# Redesigning a minibinder for hydroxyacylglutathione hydrolase

The target is hydroxyacylglutathione hydrolase from Enterobacteriaceae.

Target sequence: MNLISIPAFQDNYIWVLSENNGRCIIVDPGEAAPVLAAIEENQWQPEAILLTHHHQDHVGGVKQLREKFPSIVVYGPAETQDKGVTQVVGDGDRLSILGHDFPFSLRQVTH

Starting binder: QRRREYFTITLKSDKDAELIFLFIARYLSSDSPENKEEFVKVIEEDGVEDEDTRRVLMQMFMLVQKRRERRRRRRRQ

Predicted starting complex, target first:
């Protein structure tokens, strides 16, 4: 499994966890364009998006990615419900992603 | 030297993959000093088995902290 960081905007990163077969999860896609480019270059098959919190520079690409990949599952905490989430997750939930069982642990975002 | 390319780390064990996911979901998304201290503790105190993976994660964490510091400065303007 590989961890990839994709630069986005001037001061943000989008994270990808990918298996060697191209199956991947995208974390906090703040904009779609660099993610779509990376998917094309690497021949990835995105299965899920994980949102960690509701700020626009973490969620802004979700709509466009869902349009491109209609079956993609979007996990996110309750604060992100209106940002394109398809499955709301809470502290202590376990996520089955890429054939692994991951614990989801929520930290409160500092104001 | 980085330009416009990705950073890629190969995770060598399932334990490291789970810790990286926990780091992303819990520590990297928060802007609190407690998360900075907890992250360093988890990474240095046998949280990540591979030393090269640990080193790159510290670099990525520091980049995120610099971004958060820059956002705080812009708010003061």
């Amino acid at each position: 499994m590989n961890l990839i960081s994709i630069p986005a905007f001037q001061d943000n990163y989008i994270w990808v966890l990918s298996e060697n077969n191209g199956r991947c999860i995208i974390v906090d896609p703040g904009e779609a364009a660099p993610v779509l480019a990376a998917i094309e270059e690497n021949q990835w098959q995105p299965e899920a998006i994980l949102l960690t919190h509701h700020h626009q520079d973490h969620v802004g690409g979700v709509k466009q990615l869902r349009e491109k990949f209609p079956s993609i599952v979007v996990y996110g905490p309750a604060e992100t419900q209106d940002k394109g989430v398809t499955q709301v997750v809470g502290d202590g939930d376990r996520l089955s992603i890429l054939g692994h069982d991951f614990p989801f642990s929520l930290r409160q975002v500092t104001h | 030297q980085r330009r416009r390319e990705y950073f890629t780390i190969t995770l060598k064990s399932d334990k490291d993959a789970e810790l990286i996911f926990l780091f992303i979901a819990r520590y990297l998304s928060s802007d609190s000093p407690e998360n900075k201290e907890e992250f360093v503790k988890v990474i240095e105190e046998d949280g990540v088995e591979d030393e090269d993976t640990r080193r790159v994660l510290m670099q990525m964490f520091m980049l995120v902290q610099k971004r958060r510091e820059r956002r705080r400065r812009r708010r003061r303007q």

All structures and outcomes here are computed, not measured: shifts in binding reflect how a structure prediction model rates each mutant's interface.

## Leucine in place of Thr10, tyrosine in place of Ala17, histidine in place of Met60

The starting binder is the reference until a mutant outperforms it. Its Thr10 hydrogen-bonds to the target's Asn2, Ala17 grazes the target's Met1 and Phe102, and Met60 rests on the target's Leu3 and Trp15.

Together, the changes are predicted to weaken binding, and no reliable bound structure emerges. Leucine's side chain cannot hydrogen-bond, tyrosine needs more room, and histidine is more polar than methionine, so any could be responsible.

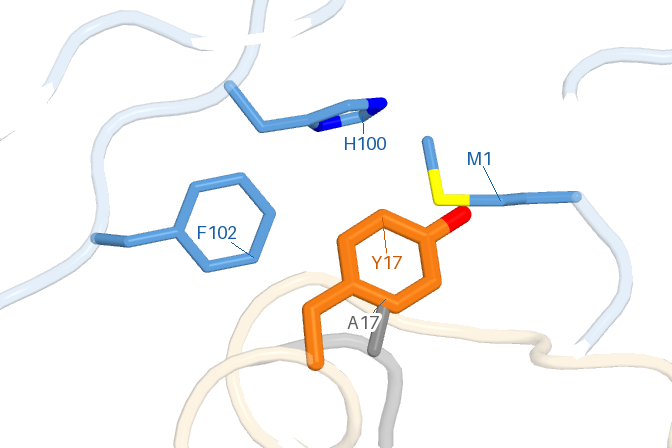
Tyrosine in place of Ala17 near the target's Met1, His100 and Phe102, with the old side chain gray, the new one orange and target residues blue. These views use one predicted model apiece and draw its polar contacts as dashes; the description keeps to bonds found in a majority of the models.

## Alanine in place of Ile9, aspartate in place of Phe21

Ile9, on the binder's strand, pairs its backbone with the target's Leu3 and leans on that side chain. Phe21, on the first helix, sits against the target's Leu50, Leu95, Ile97 and Phe102.

This mutant is predicted to impair binding, and its placement is uncertain. Alanine offers less nonpolar surface, and burying aspartate's charge among oily residues is probably costly.

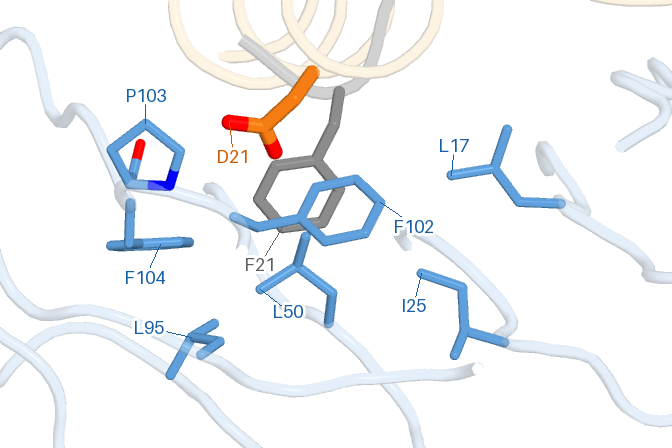
Aspartate in place of Phe21, with the target's Leu50, Leu95 and Phe102.

## Phenylalanine in place of Leu11, arginine in place of Phe21

The binder's Leu11 touches the target's Met1 and shares a backbone hydrogen bond with it, while Phe21 occupies the nonpolar patch just described.

The pair is predicted to weaken binding, with no trustworthy pose. The patch seems to dislike charge of either sign, although the bulkier residue at 11 may contribute.

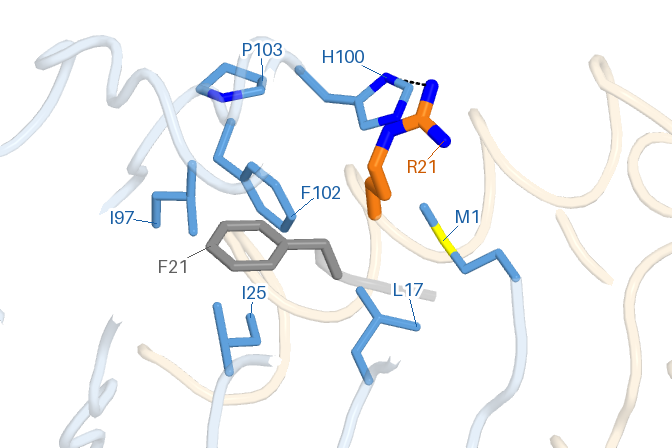
Arginine in place of Phe21, with the target's Leu17, Ile97 and Phe102.

## Phenylalanine in place of Ile9, valine in place of Asp14, methionine in place of Phe21

Ile9 lies against the target's Leu3, Asp14 barely reaches the target's His100, and Phe21 fills the patch around the target's Leu50.

The combination is predicted to improve binding and becomes the reference. Phe9 preserves both the backbone pairing and the packing, Val14 settles on the target's His100, and Met21 meets the target's Leu17, Ile25 and Val27. Flexible, uncharged methionine plausibly suits this greasy surface, but the credit cannot be divided.

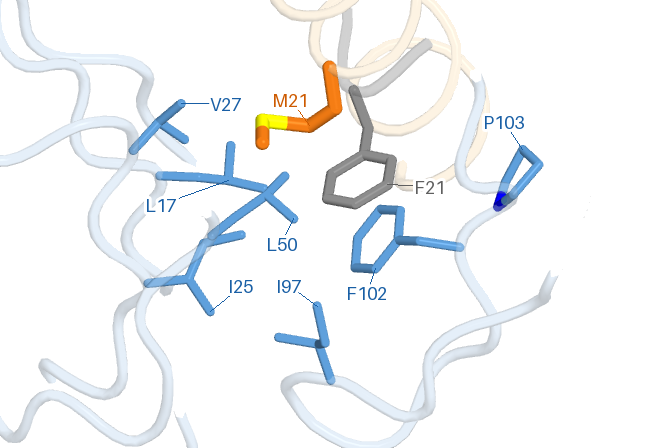
Methionine in place of Phe21, with the target's Leu17, Ile25 and Val27.

## Tyrosine in place of Phe7, threonine in place of Ala17

The binder's Phe7 pairs through its backbone with the target's Ser5. Ala17 now nestles against the target's Leu17 and Phe102.

These changes are predicted to impair binding, leaving the complex poorly defined. Threonine's polar, branched side chain may fit badly where alanine sat, though tyrosine could also be at fault.

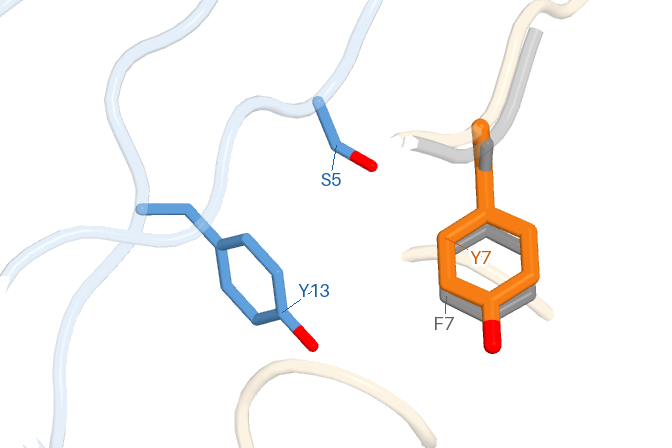
Tyrosine in place of Phe7, beside the target's Ser5 and Tyr13.

## Leucine in place of Ser29, asparagine in place of Met60

Ser29, in a binder loop, skims the target's Asp28, Thr52, His53 and His58. Met60, on the third helix, covers the target's Leu3 and Trp15.

This mutant is predicted to weaken binding sharply and has no dependable pose. Both changes look mismatched, putting a nonpolar group in polar surroundings and a polar one on a hydrophobic surface.

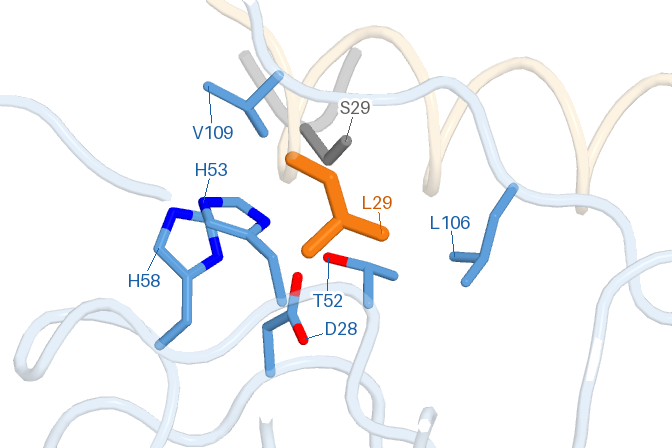
Leucine in place of Ser29, overlaid on the reference pose near the target's Asp28, Thr52 and His53.

## Glutamine in place of Phe7, aspartate in place of Val14

Phe7 holds the target's Ser5 by backbone hydrogen bonding, and Val14 touches the target's His100.

Predicted binding is essentially unchanged, so the reference stays. Gln7 retains the strand pairing, Asp14 has no consistent partner, and the binder's Tyr6 gains hydrogen bonds to the target's Glu41 and Asn42. Unless the effects cancel, neither the ring at 7 nor the valine is essential.

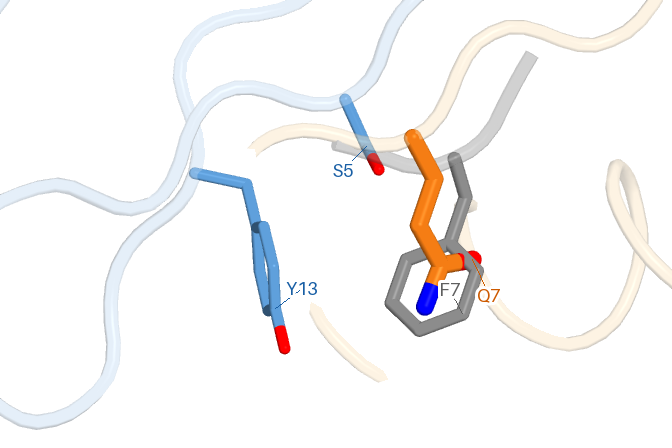
Glutamine in place of Phe7, beside the target's Ser5 and Tyr13.

## Tryptophan in place of Glu5, glycine in place of Ala17

The binder's Glu5 only brushes the target's Ser5 and Pro7, whereas Ala17 is tucked against the target's Leu17 and Phe102.

The changes are predicted to impair binding, and no convincing complex forms. Glycine removes a packing methyl group and tends to loosen helices. Larger and smaller replacements for Ala17 have both fared poorly, though always alongside other changes.

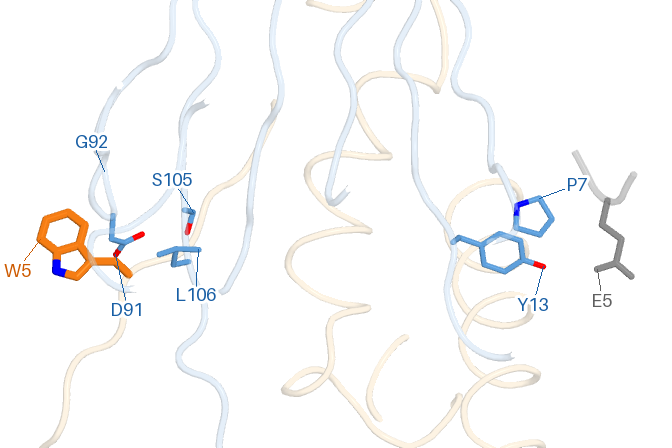
Tryptophan in place of Glu5, overlaid on the reference pose with the target's Pro7 and Tyr13.

## Phenylalanine in place of Ile24, threonine in place of Ser32

Ile24, on the binder's first helix, meets the target's Trp15. Ser32, in a loop, hardly touches the target's Thr110.

This mutant is predicted to weaken binding. Phe24 extends to the target's Leu17 and Val27, while Thr32 makes no lasting contact. Meanwhile, the binder's Ala17 loses the target's Leu17 and Met21 trades the target's Val27 for Leu50, suggesting that the ring displaces its neighbors.

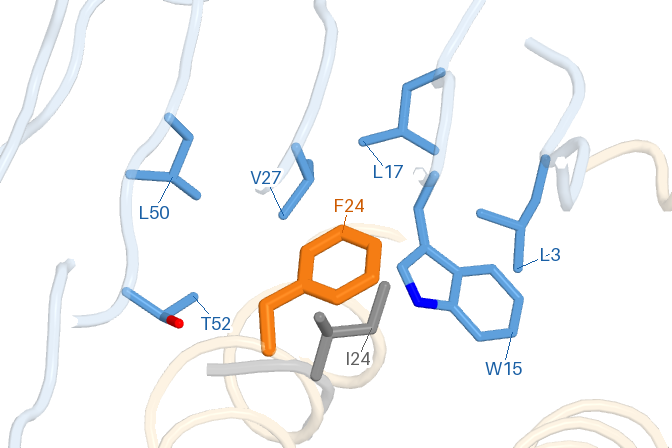
Phenylalanine in place of Ile24, with the target's Trp15, Leu17 and Val27.

## Tyrosine in place of Arg26, tyrosine in place of Met60, lysine in place of Arg71

Arg26 hydrogen-bonds to the target's Ser105, close to the like charge of its Arg107. Met60 lies on the target's Leu3 and Trp15, and Arg71 forms a salt bridge with the target's Asp11.

The trio is predicted to impair binding severely, with no credible pose. Losing Arg26's hydrogen bond may matter. Met60 is another suspect, since histidine, asparagine and tyrosine there all accompany predicted losses.

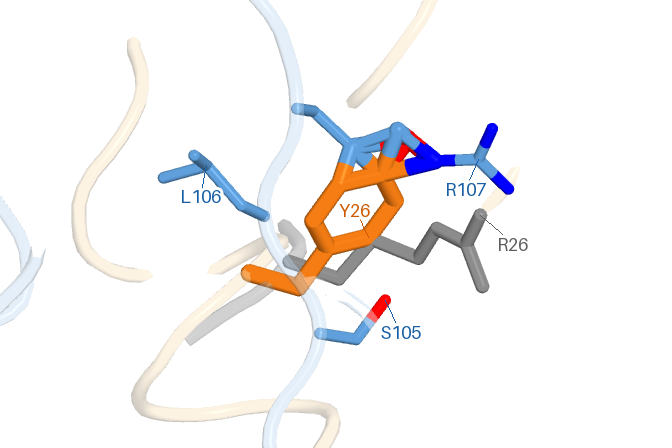
Tyrosine in place of Arg26, near the target's Ser105, Leu106 and Arg107.

## Methionine in place of Ala25, glutamine in place of Ser29

The binder's Ala25 touches the target's Thr52, and Ser29 just reaches the polar cluster around the target's Asp28.

This pair is predicted to strengthen binding and takes over as the reference. Met25 extends to the target's Phe104, while Gln29 hydrogen-bonds to the target's Trp15 and Asp28 and rests on its Thr52. Both apparently close gaps, and glutamine supplies polar groups that leucine at 29 lacked.

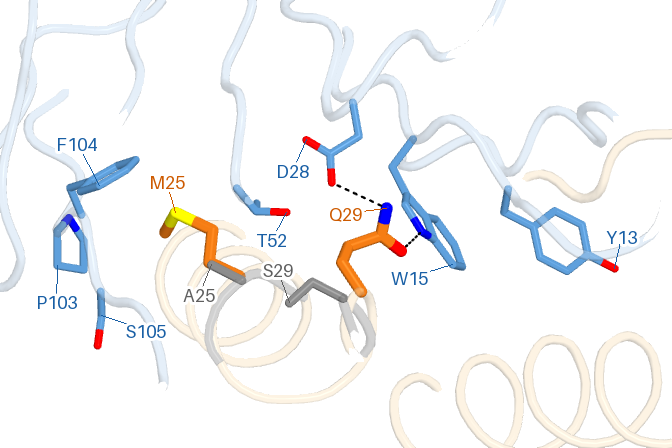
Glutamine in place of Ser29 and methionine in place of Ala25, with the target's Trp15, Asp28, Thr52 and Phe104.

## Leucine in place of Met25, threonine in place of Ser30

Met25 spans the target's Thr52 and Phe104, while Ser30 grazes the target's His53.

The mutant is predicted to improve binding, so both changes carry forward. Leu25 keeps the target's Phe104 and exchanges its Thr52 for Val27 and Leu50, while Thr30 remains peripheral. The binder's Arg26 also gains a backbone hydrogen bond with the target's Ser105. Snugger helix packing is a possible explanation.

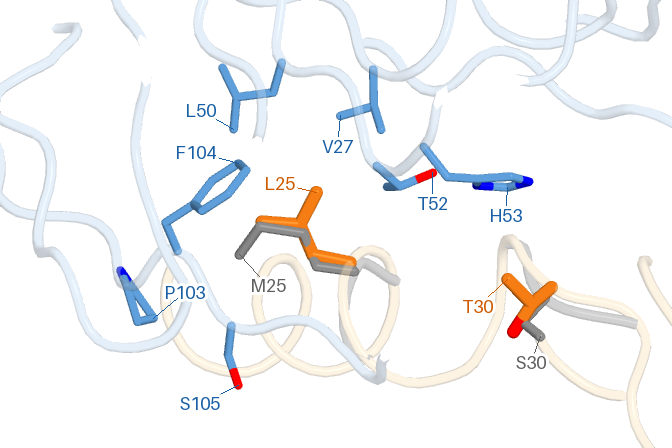
Leucine in place of Met25 and threonine in place of Ser30, with the target's Val27, Leu50, His53 and Phe104.

## Lysine in place of Phe9, asparagine in place of Val14

Phe9 engages the target's Leu3 through both backbone and side chain, and Val14 leans on the target's His100.

These changes are predicted to weaken binding greatly. Lys9 keeps the backbone pairing but loses the packing, whereas Asn14 still touches the target's His100. Since aspartate was tolerated at 14, lysine is the likelier cause: position 9 seems to need hydrophobic bulk.

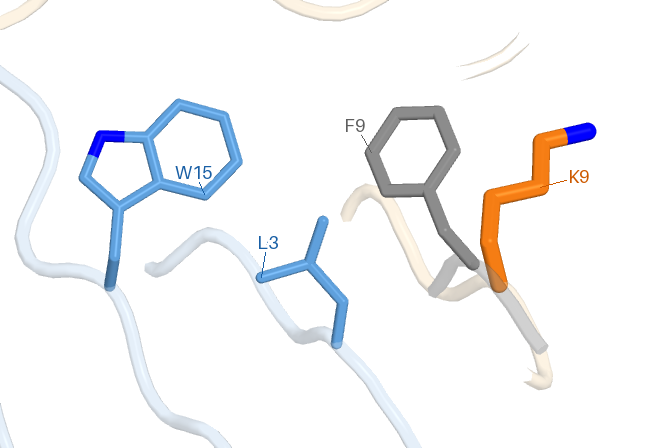
Lysine in place of Phe9, beside the target's Leu3 and Trp15.

## Isoleucine in place of Tyr27, glycine in place of Leu28

Near the end of the binder's first helix, Tyr27 and Leu28 make only glancing contact with the target's Arg107 and Trp15, respectively.

Together they are predicted to impair binding. Ile27 finds no steady partner, Gly28 skims the target's Asp28 region, and the binder's Leu11 and Ile24 lose the target's Leu3. The old residues' faint contacts explain little; perhaps glycine unsettles the helix.

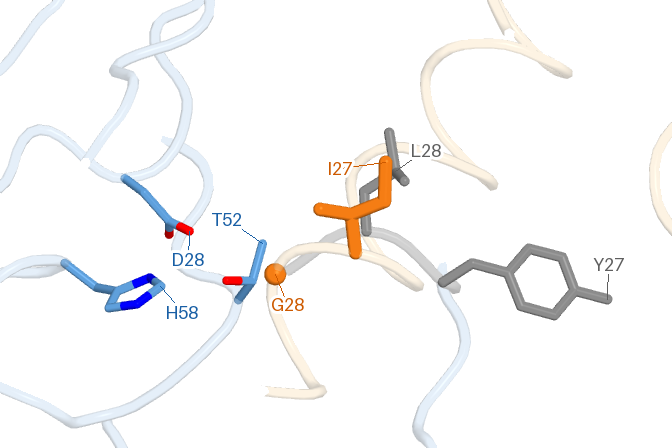
Glycine in place of Leu28 and isoleucine in place of Tyr27, with the old binder overlaid on the new pose near the target's Asp28, Thr52 and His58.

## Threonine in place of Phe7, glutamine in place of Glu18

Phe7 pairs with the target's Ser5. Glu18 makes a salt bridge to the target's Arg94 and lies against its Phe102 and Pro103.

The mutant is predicted to strengthen binding and becomes the reference. Thr7 maintains the pairing, and Gln18 gives up the salt bridge for a hydrogen bond to the backbone of the target's Asp101. Threonine favors strands, and a neutral amide may sit more easily beside the target's Phe102; either could help.

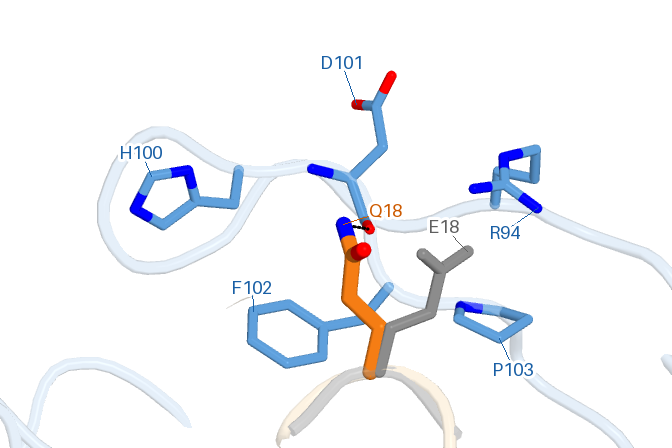
Glutamine in place of Glu18, with the target's Arg94, Asp101 and Phe102.

## Proline in place of Tyr6, methionine in place of Leu25, alanine in place of Arg71

Tyr6 touches the target's Ile4, Ile6 and Ala38, and Leu25 now contacts the target's Leu50, Thr52 and Phe104. Arg71 hydrogen-bonds to the target's Gln10 and lies along its Asp11.

This set is predicted to improve binding and is kept. Pro6 meets the target's Pro7, Met25 retains leucine's partners, and Ala71 keeps the packing without the hydrogen bond. The binder's Arg75 gains a salt bridge with the target's Asp11. That bridge or a stiffer loop may help. Leucine and methionine at 25 have each featured in predicted gains, so neither is clearly preferable.

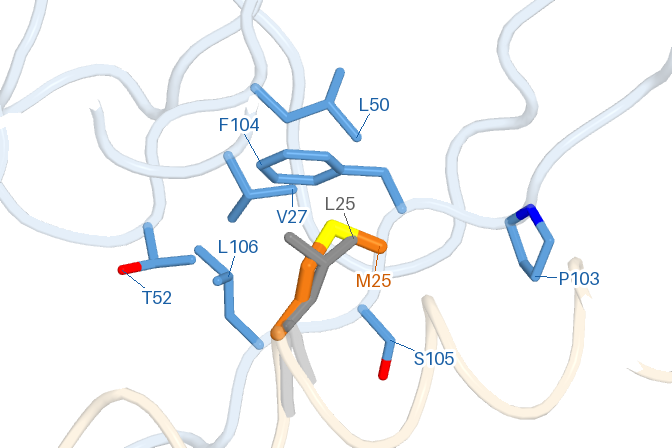
Methionine in place of Leu25, with the target's Leu50, Thr52 and Phe104.

## What this target wants from a binder

That last mutant is the best overall, predicted to bind far better than the starting design and with a confidently modelled interface.

Final binder: QRRREPTTFTLKSVKDAQLIMLFIMRYLQTDSPENKEEFVKVIEEDGVEDEDTRRVLMQMFMLVQKRRERARRRRRQ

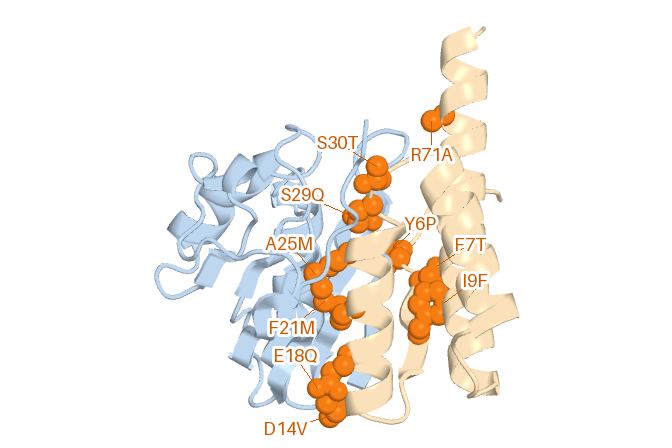
The final complex, with the target pale blue, the binder pale orange and side chains that differ from the start as orange spheres.

Most changes were tested in groups, so individual preferences are inferences. The predictions favor a binder strand, positions 7 to 11, paired with the target's Met1, Leu3 and Ser5. Position 7 accepts threonine or glutamine, while 9 wants a substantial hydrophobe against the target's Leu3.

On the first helix, they favor alanine at 17, methionine at 21, isoleucine at 24 and methionine or leucine at 25, covering the target's Trp15, Leu17, Val27, Leu50, Phe102 and Phe104. Met60 adds nonpolar cover over the target's Leu3 and Trp15.

Around this core, they favor hydrogen-bonding side chains: Gln18 for the target's Asp101 backbone, Arg26 for its Ser105, and Gln29 for its Trp15 and Asp28. The binder's Glu38 pairs with the target's Arg107, and Arg67 and Arg75 engage the target's loop around Asp11.

The predictions argue against charge at binder positions 9 or 21, a ring at 24, leucine at 29, glycine in the first helix, and replacing Ala17 or Met60.